# Side-chain swaps in a minibinder against a putative acetyltransferase

The target is a putative acetyltransferase from Streptomycetaceae: MPATTTFADKPTLLGAKVLLRPVRPEEDLPMLRVMLNDPDVLRYTSDAYTPVAPAWDEAMERRITDWYTTRNDQPDRLDLIVVDRATGRGVGEVVLNEWDEPNRACNLRIALGPDGRDRGLGTEAVRLLTDHALRALGLNRVSLSVYAFNERGRRAYEKAGFQVEGVRRQVLRWGDEWIDDIDMAALADHWT

The starting binder has 63 residues: MRPVELLERALESGEPAEDDDYKVVVKPELDDRGDPMTRAFAFEKVDGKLVLIHERILDKGPI

A model of the two together, with the target as the first chain:
């Protein structure tokens, strides 16, 4: 039987290429600061009239520190650091949120920095956490969405075991175009 | 090329994507709840400078 809440226990999950583990604030905050305050954005936009890289100020530092020092105590979400097993370094995070306890469902999000992309780490991280949710925690459904133009992302979620279940049309305007959002889910009955 | 194709390229690579007229840059970010997302910026190239024309929250992180 689960403890008092579905997400109270923060596991370590081992895969072939990645390890997912609970947040360790002292170890992880340096990596998270680099990932979230990406200096390359400032360099890429240095010739703009208005540079777009936000300054990393004290308020931002406090907010991020507060979030990550408390993640392991938050029973309504599950945040794990994605560790690249080849380097031993954290490269991002994968998250279960929007816990819908009566319906045994939740949402999944993932963010990888540049060092974690294009090597199958995201697909494995998504699969590991989804497997934990559906098999160990007894959830019925894990859902996410991916914008229709992001074909590589959609294929990665399909490889992880998610299936398309619908399209929300024209959710986002980009220039003169309208972008659809693709809804995907992994269900316990079909999880392999 | 189509504006969404530049956005797709930028999202796939994590590097800027551009053509003769436009440049698109993406970055990872956290929303107000601390959940992963992506912020995207579109610039028009005018006289050797970039002019920001769109800034959008993509409420999903990169993968």
């Amino acid at each position: 039987m689960p403890a008092t809440t579905t997400f109270a226990d923060k596991p370590t999950l081992l895969g072939a290429k990645v390890l997912l583990r609970p947040v360790r604030p002292e170890e992880d905050l340096p990596m998270l600061r680099v990932m979230l305050n990406d200096p390359d954005v400032l360099r890429y936009t240095s010739d703009a009239y208005t540079p777009v890289a936000p300054a990393w100020d004290e308020a931002m530092e406090r907010r991020i520190t507060d979030w990550y020092t408390t993640r392991n105590d938050q029973p309504d979400r599950l945040d794990l650091i994605v560790v690249d097993r080849a380097t031993g370094r954290g490269v991002g995070e994968v998250v279960l949120n929007e816990w819908d306890e009566p319906n045994r469902a939740c949402n999944l999000r993932i963010a990888l920095g540049p060092d974690g992309r294009d090597r199958g780490l995201g697909t494995e991280a998504v699969r590991l956490l989804t497997d934990h949710a559906l098999r160990a925690l007894g959830l019925n459904r894990v859902s996410l969405s991916v914008y229709a133009f992001n074909e590589r992302g959609r294929r990665a979620y399909e490889k992880a075991g998610f299936q398309v279940e619908g399209v929300r049309r024209q959710v986002l305007r980009w220039g003169d175009e309208w972008i659809d959002d693709i809804d995907m889910a992994a269900l316990a009955d079909h999880w392999t | 090329m189509r504006p969404v194709e530049l956005l797709e390229r930028a999202l796939e690579s994590g590097e800027p994507a551009e053509d003769d007229d436009y440049k698109v840059v993406v970055k990872p970010e956290l929303d107000d709840r601390g959940d992963p997302m992506t912020r995207a910026f579109a610039f028009e190239k005018v006289d050797g400078k970039l002019v920001l024309i769109h800034e959008r929250i993509l409420d999903k992180g990169p993968i």

The binder's helix lies against target Phe149 and Trp174, while its three strands reach from Trp174 to the target helices bearing Met35, Tyr44 and Trp67. Its C-terminal loop runs past target Arg109, Tyr147 and Arg117. All structures and effects described here come from computational prediction, not from binding experiments.

Each mutant is made from the best design so far, called the template, and compared with it. Swaps always refer to binder residues.

## The helix and its surroundings

The first mutant is Leu11Thr + Gly61Met. Helix residue Leu11 rests on target Phe149, and loop residue Gly61 grazes target Ile110 and Ala111. Predicted affinity is about the same, so the template stays. Thr11 only brushes target Phe149 and Arg117, while Met61 settles against target Ala111. A loss and a gain may cancel, or neither may matter much.

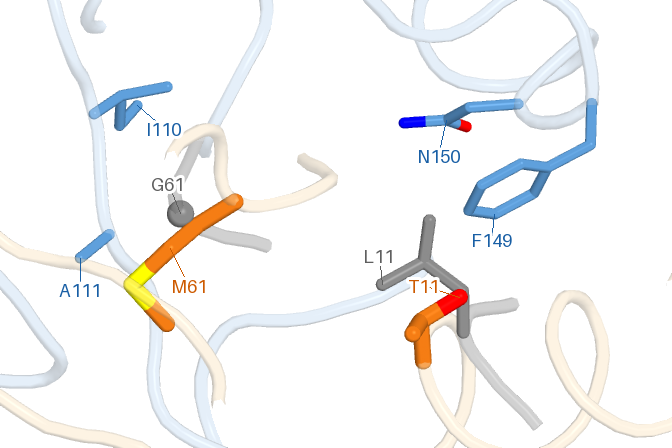
Leu11Thr + Gly61Met near target Ile110, Ala111 and Phe149, with old side chains gray, new ones orange and target residues blue. Each close-up shows one of several predicted models, with close polar atoms joined by dashes; some don't hold up in repeat predictions, and the text doesn't count them.

Ala40Phe + His54Glu alters two strand residues touching target Trp174; His54 also hydrogen-bonds to the backbone of target Gly175. The pair is predicted to be harmless but brings no gain and is set aside. Both new residues still meet the tryptophan, and the lost hydrogen bond appears dispensable in this combination.

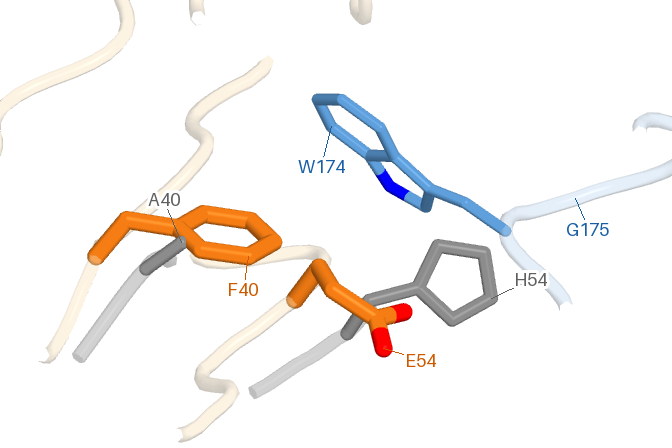
Ala40Phe + His54Glu beside target Trp174 and Gly175.

In Leu7Trp + Asp59Trp, the original helix leucine contacts target Phe149 and Trp174, and the loop aspartate hydrogen-bonds to target Tyr147 and, through its backbone, Arg109. The mutant is predicted to bind far more weakly and is dropped. It cannot be placed reliably on the target, so crowding by either tryptophan is only a guess.

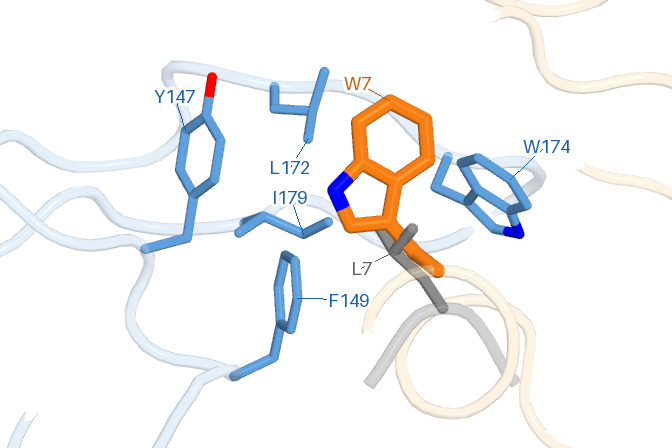
Leu7Trp among target Tyr147, Phe149 and Trp174.

Glu8Arg + Ala42Leu changes a helix residue lying on target Phe149 and a strand residue lying on target Trp174. Predicted affinity is far higher, and this mutant becomes the template. Both positions keep their partners, and the backbones of binder Leu11 and Glu12 gain hydrogen bonds to target Arg117. Leucine may cover the indole ring more fully, and arginine may suit the phenyl ring better than glutamate does, but neither swap is tested alone.

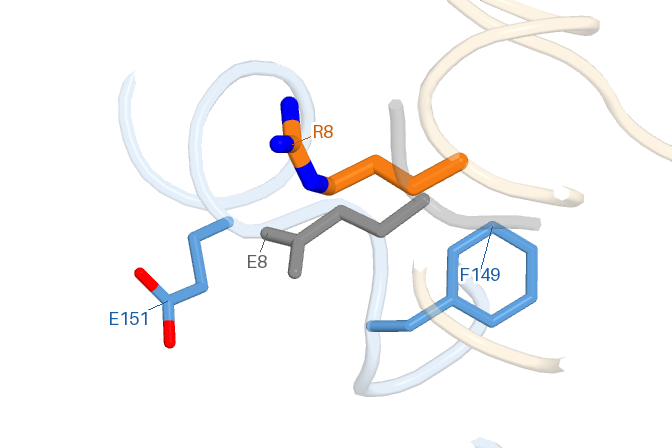
Glu8Arg near target Phe149 and Glu151.

## The strands and the C-terminal loop

Lys60Trp + Gly61Ser falls in the loop. Lys60 lies along target Ser145 to Tyr147, with a hydrogen bond to Ser145 and a salt bridge to target Asp181; Gly61 skims target Asn150 and Tyr157. The pair is computed to be unfavorable and is discarded. Trp60 retains only target Tyr147, and Ser61 meets target Ala111. Losing the lysine's polar bonds is a likely cause.

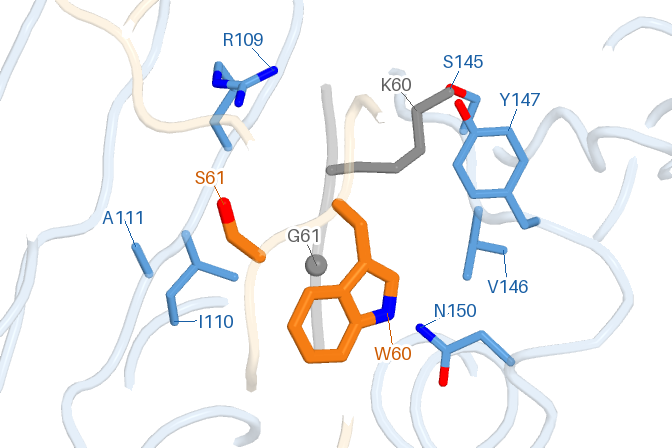
Lys60Trp + Gly61Ser near target Ala111, Ser145 and Tyr147.

Leu30Phe enlarges a first-strand residue nestled against target Leu36, Ile64 and Trp67. Predicted binding hardly changes, and the template stands. The ring additionally reaches target Leu32, suggesting that this hydrophobic patch has spare room but is already well served by leucine.

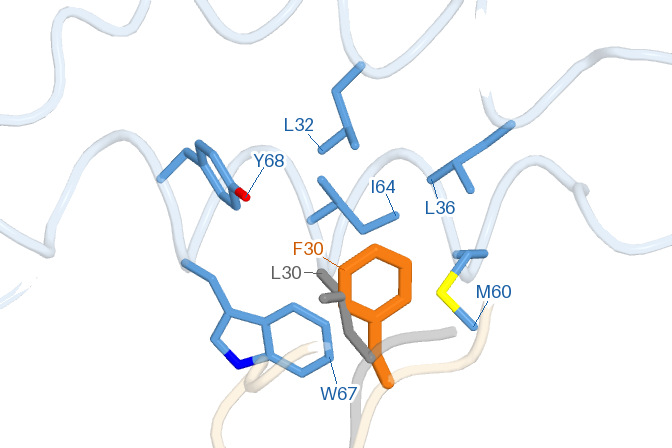
Leu30Phe among target Leu32, Leu36, Ile64 and Trp67.

Gly34Ser + Pro36Leu sits in the second strand, where the two backbones bond to target Arg71 and Arg109, respectively, and the proline touches target Glu93 and Ala111. The pair is predicted to be neutral and is not kept. Both backbone bonds survive, perhaps explaining the tolerance. Ser34 adds target Trp67 and Leu36 trades target Glu93 for Met35, while binder Glu15 loses its hydrogen bond to target Tyr44.

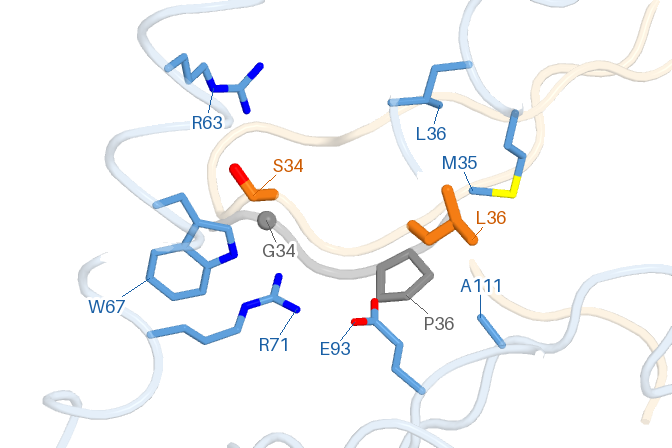
Gly34Ser + Pro36Leu near target Met35, Trp67, Arg71 and Ala111.

Glu15Ile + Arg56Asp replaces that loop glutamate, along with a third-strand arginine that leans on target Trp174 and bonds to the backbone of target Arg173. Predicted affinity is lower, so the template stays. Ile15 scarcely reaches target Tyr44, and Asp56 touches target Leu172 and Trp174 without the hydrogen bond. Since the previous mutant tolerates losing the Glu15 bond, Arg56Asp is the likelier cause.

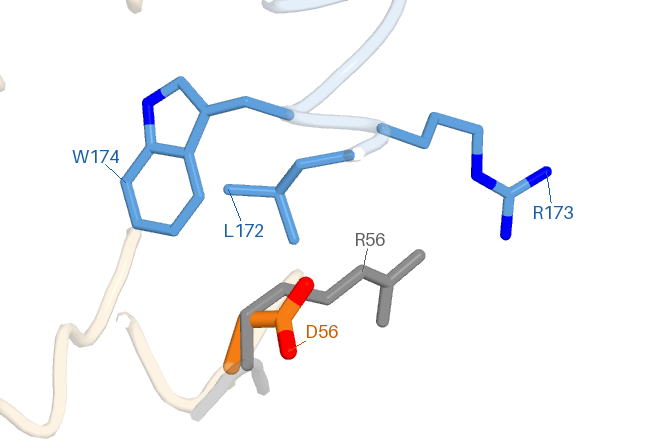
Arg56Asp beside target Leu172, Arg173 and Trp174.

In Met37Asp + Pro62Asp, the strand methionine originally grazes target Arg109 and the loop proline rests on target Arg117. Predicted affinity is essentially unchanged, and neither swap is retained. Each aspartate forms a salt bridge with its arginine, and Asp62 adds a backbone bond to target Leu112. The cost of stripping water from the charges may offset these gains.

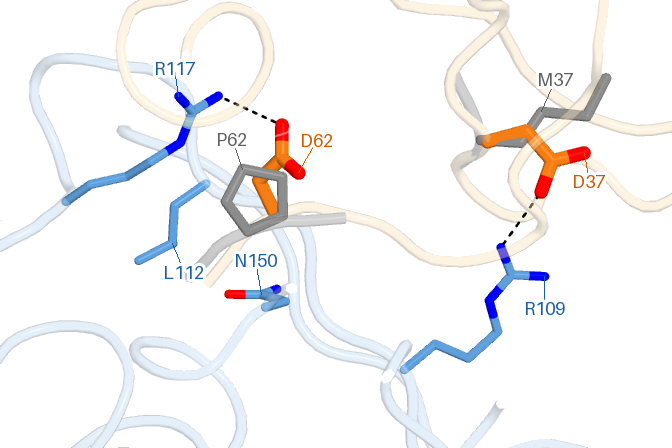
Met37Asp + Pro62Asp with target Arg109, Leu112 and Arg117.

Pro62Phe replaces the same proline on target Arg117 by itself. It is computed to be neutral and is left behind. Phe62 contacts target Asn150 and makes backbone bonds to target Ile110 and Leu112, but hydrogen bonds from binder Glu12 and Glu15 disappear, possibly balancing the account.

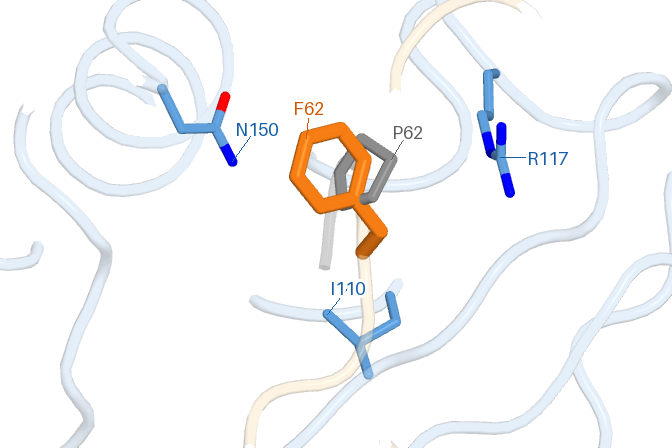
Pro62Phe near target Ile110, Arg117 and Asn150.

Phe43Asp + Asp59Trp replaces a strand ring lying on target Thr45 and Ala48, and the aspartate bonded to target Arg109 and Tyr147. The combination is predicted to be harmful and is rejected. Asp43 hydrogen-bonds to target Tyr44 instead, while Trp59 keeps the backbone bonds but loses the side-chain bond to target Tyr147. Either the missing nonpolar contact or the missing bond could be responsible.

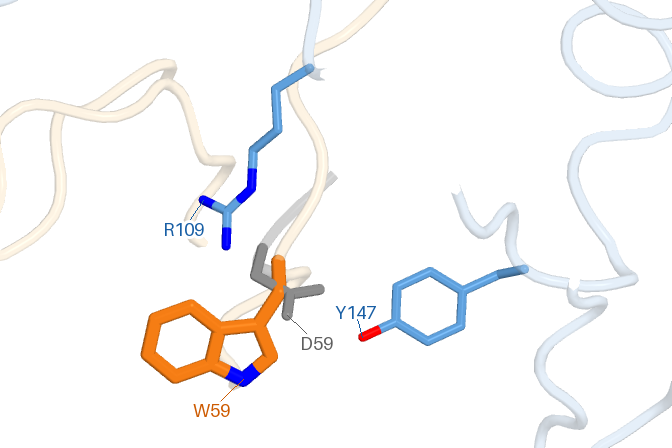
Asp59Trp beside target Arg109 and Tyr147.

## Around target Arg109 and the flanking contacts

Met37Val shortens the strand residue that lightly touches target Arg109. This mutant is predicted to bind more tightly and becomes the template. Valine touches the arginine just as lightly, so contacts do not explain the gain. Its β-branched side chain may favor the strand conformation more than methionine or aspartate does.

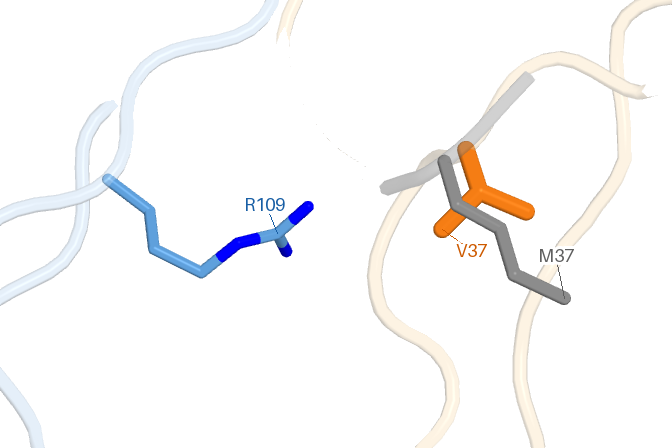
Met37Val beside target Arg109.

Pro36Leu, now alone, replaces the proline lying against target Glu93 and Ala111. Predicted affinity holds level, and proline stays. Leucine contacts target Met35 and Glu93 and preserves the backbone bond to target Arg109, which may matter more than the side chain.

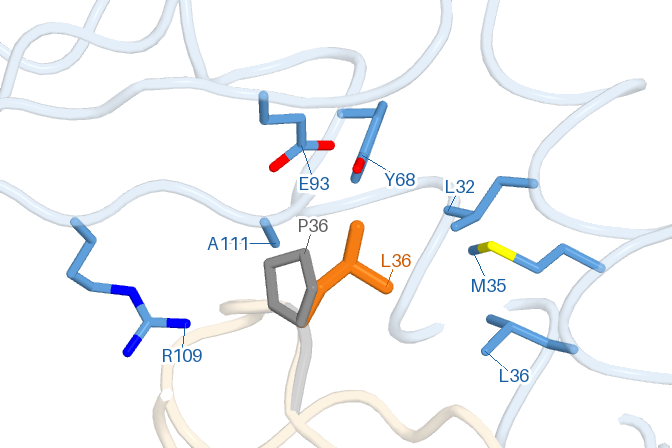
Pro36Leu among target Met35, Glu93, Arg109 and Ala111.

Glu12Asp + Pro28Ala trims a helix residue whose backbone bonds to target Arg117 and a strand residue resting on target Met35. The mutant is predicted to bind more weakly and is dropped. Asp12 exchanges its bond for a salt bridge to target Arg152, Ala28 hardly reaches the methionine, and nearby binder Val25 and Lys27 lose contacts. Either the helix or the first strand may sit less snugly.

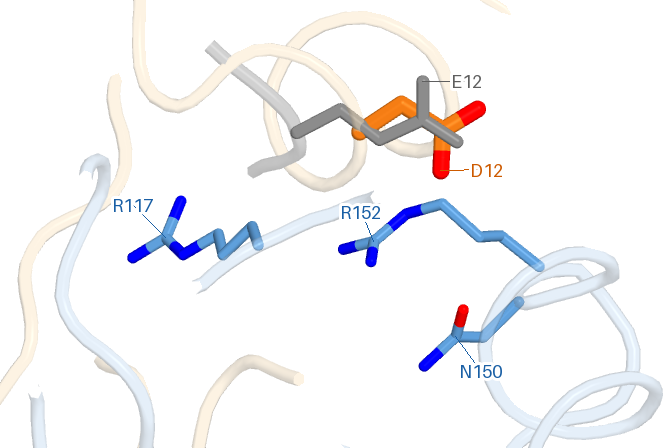
Glu12Asp near target Arg117, Asn150 and Arg152.

Lys49Asn + Arg56Phe alters the third strand. Lys49 lies on target Tyr49, while Arg56 contacts target Leu172 and Trp174 and bonds to the Arg173 backbone between them. Predicted affinity is far lower, and the template stands. Asn49 has no consistent partner; Phe56 touches all three target residues but cannot donate the side-chain hydrogen bond. This echoes Arg56Asp, although Lys49Asn may contribute.

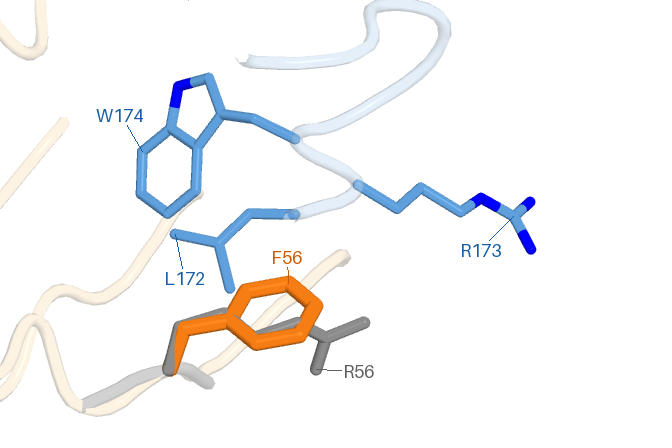
Arg56Phe against target Leu172, Arg173 and Trp174.

Asp59Pro replaces the loop residue whose side chain bonds to target Tyr147 and whose backbone bonds to target Arg109. The swap is computed to be unfavorable and is not adopted. Only the backbone bond remains. As with Asp59Trp, losing the tyrosine bond is a plausible cause, though proline may also strain the loop.

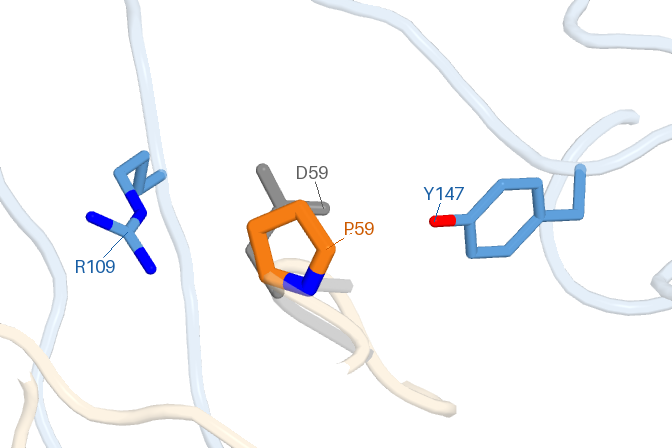
Asp59Pro beside target Arg109 and Tyr147.

## The whole interface

The best design of the series carries Glu8Arg + Met37Val + Ala42Leu and is predicted to bind far more tightly than the start: MRPVELLRRALESGEPAEDDDYKVVVKPELDDRGDPVTRAFLFEKVDGKLVLIHERILDKGPI

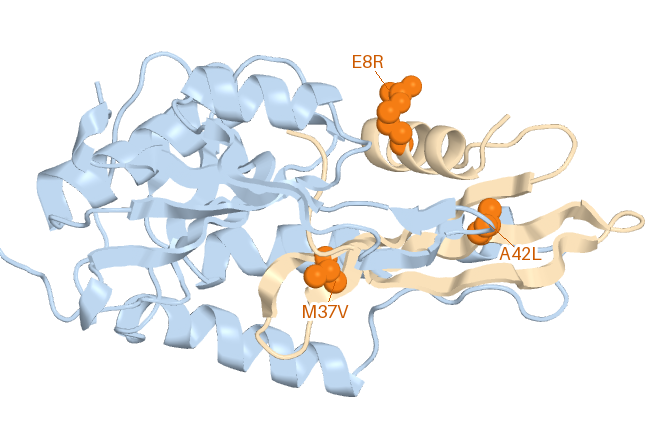
The final complex, with the target pale blue, the binder pale orange, and binder Arg8, Val37 and Leu42 as orange spheres.

The predictions favor a binder that covers target Phe149 and Trp174, with leucine at position 7 and the pair Arg8 and Leu42. They also favor polar side chains with specific partners: Asp59 for target Tyr147 and, judging from paired swaps, Arg56 for the target Arg173 backbone and Lys60 for target Ser145 and Asp181. In the binder's strands, valine is preferred at 37, and the nonpolar Pro28 and Phe43 seem worth keeping.

Extra bulk at binder positions 30, 36 and 62 brings no predicted gain, nor do added salt bridges at 37 and 62. The changes to avoid are those that remove the polar bonds at 56, 59 and 60, and probably a tryptophan at 7.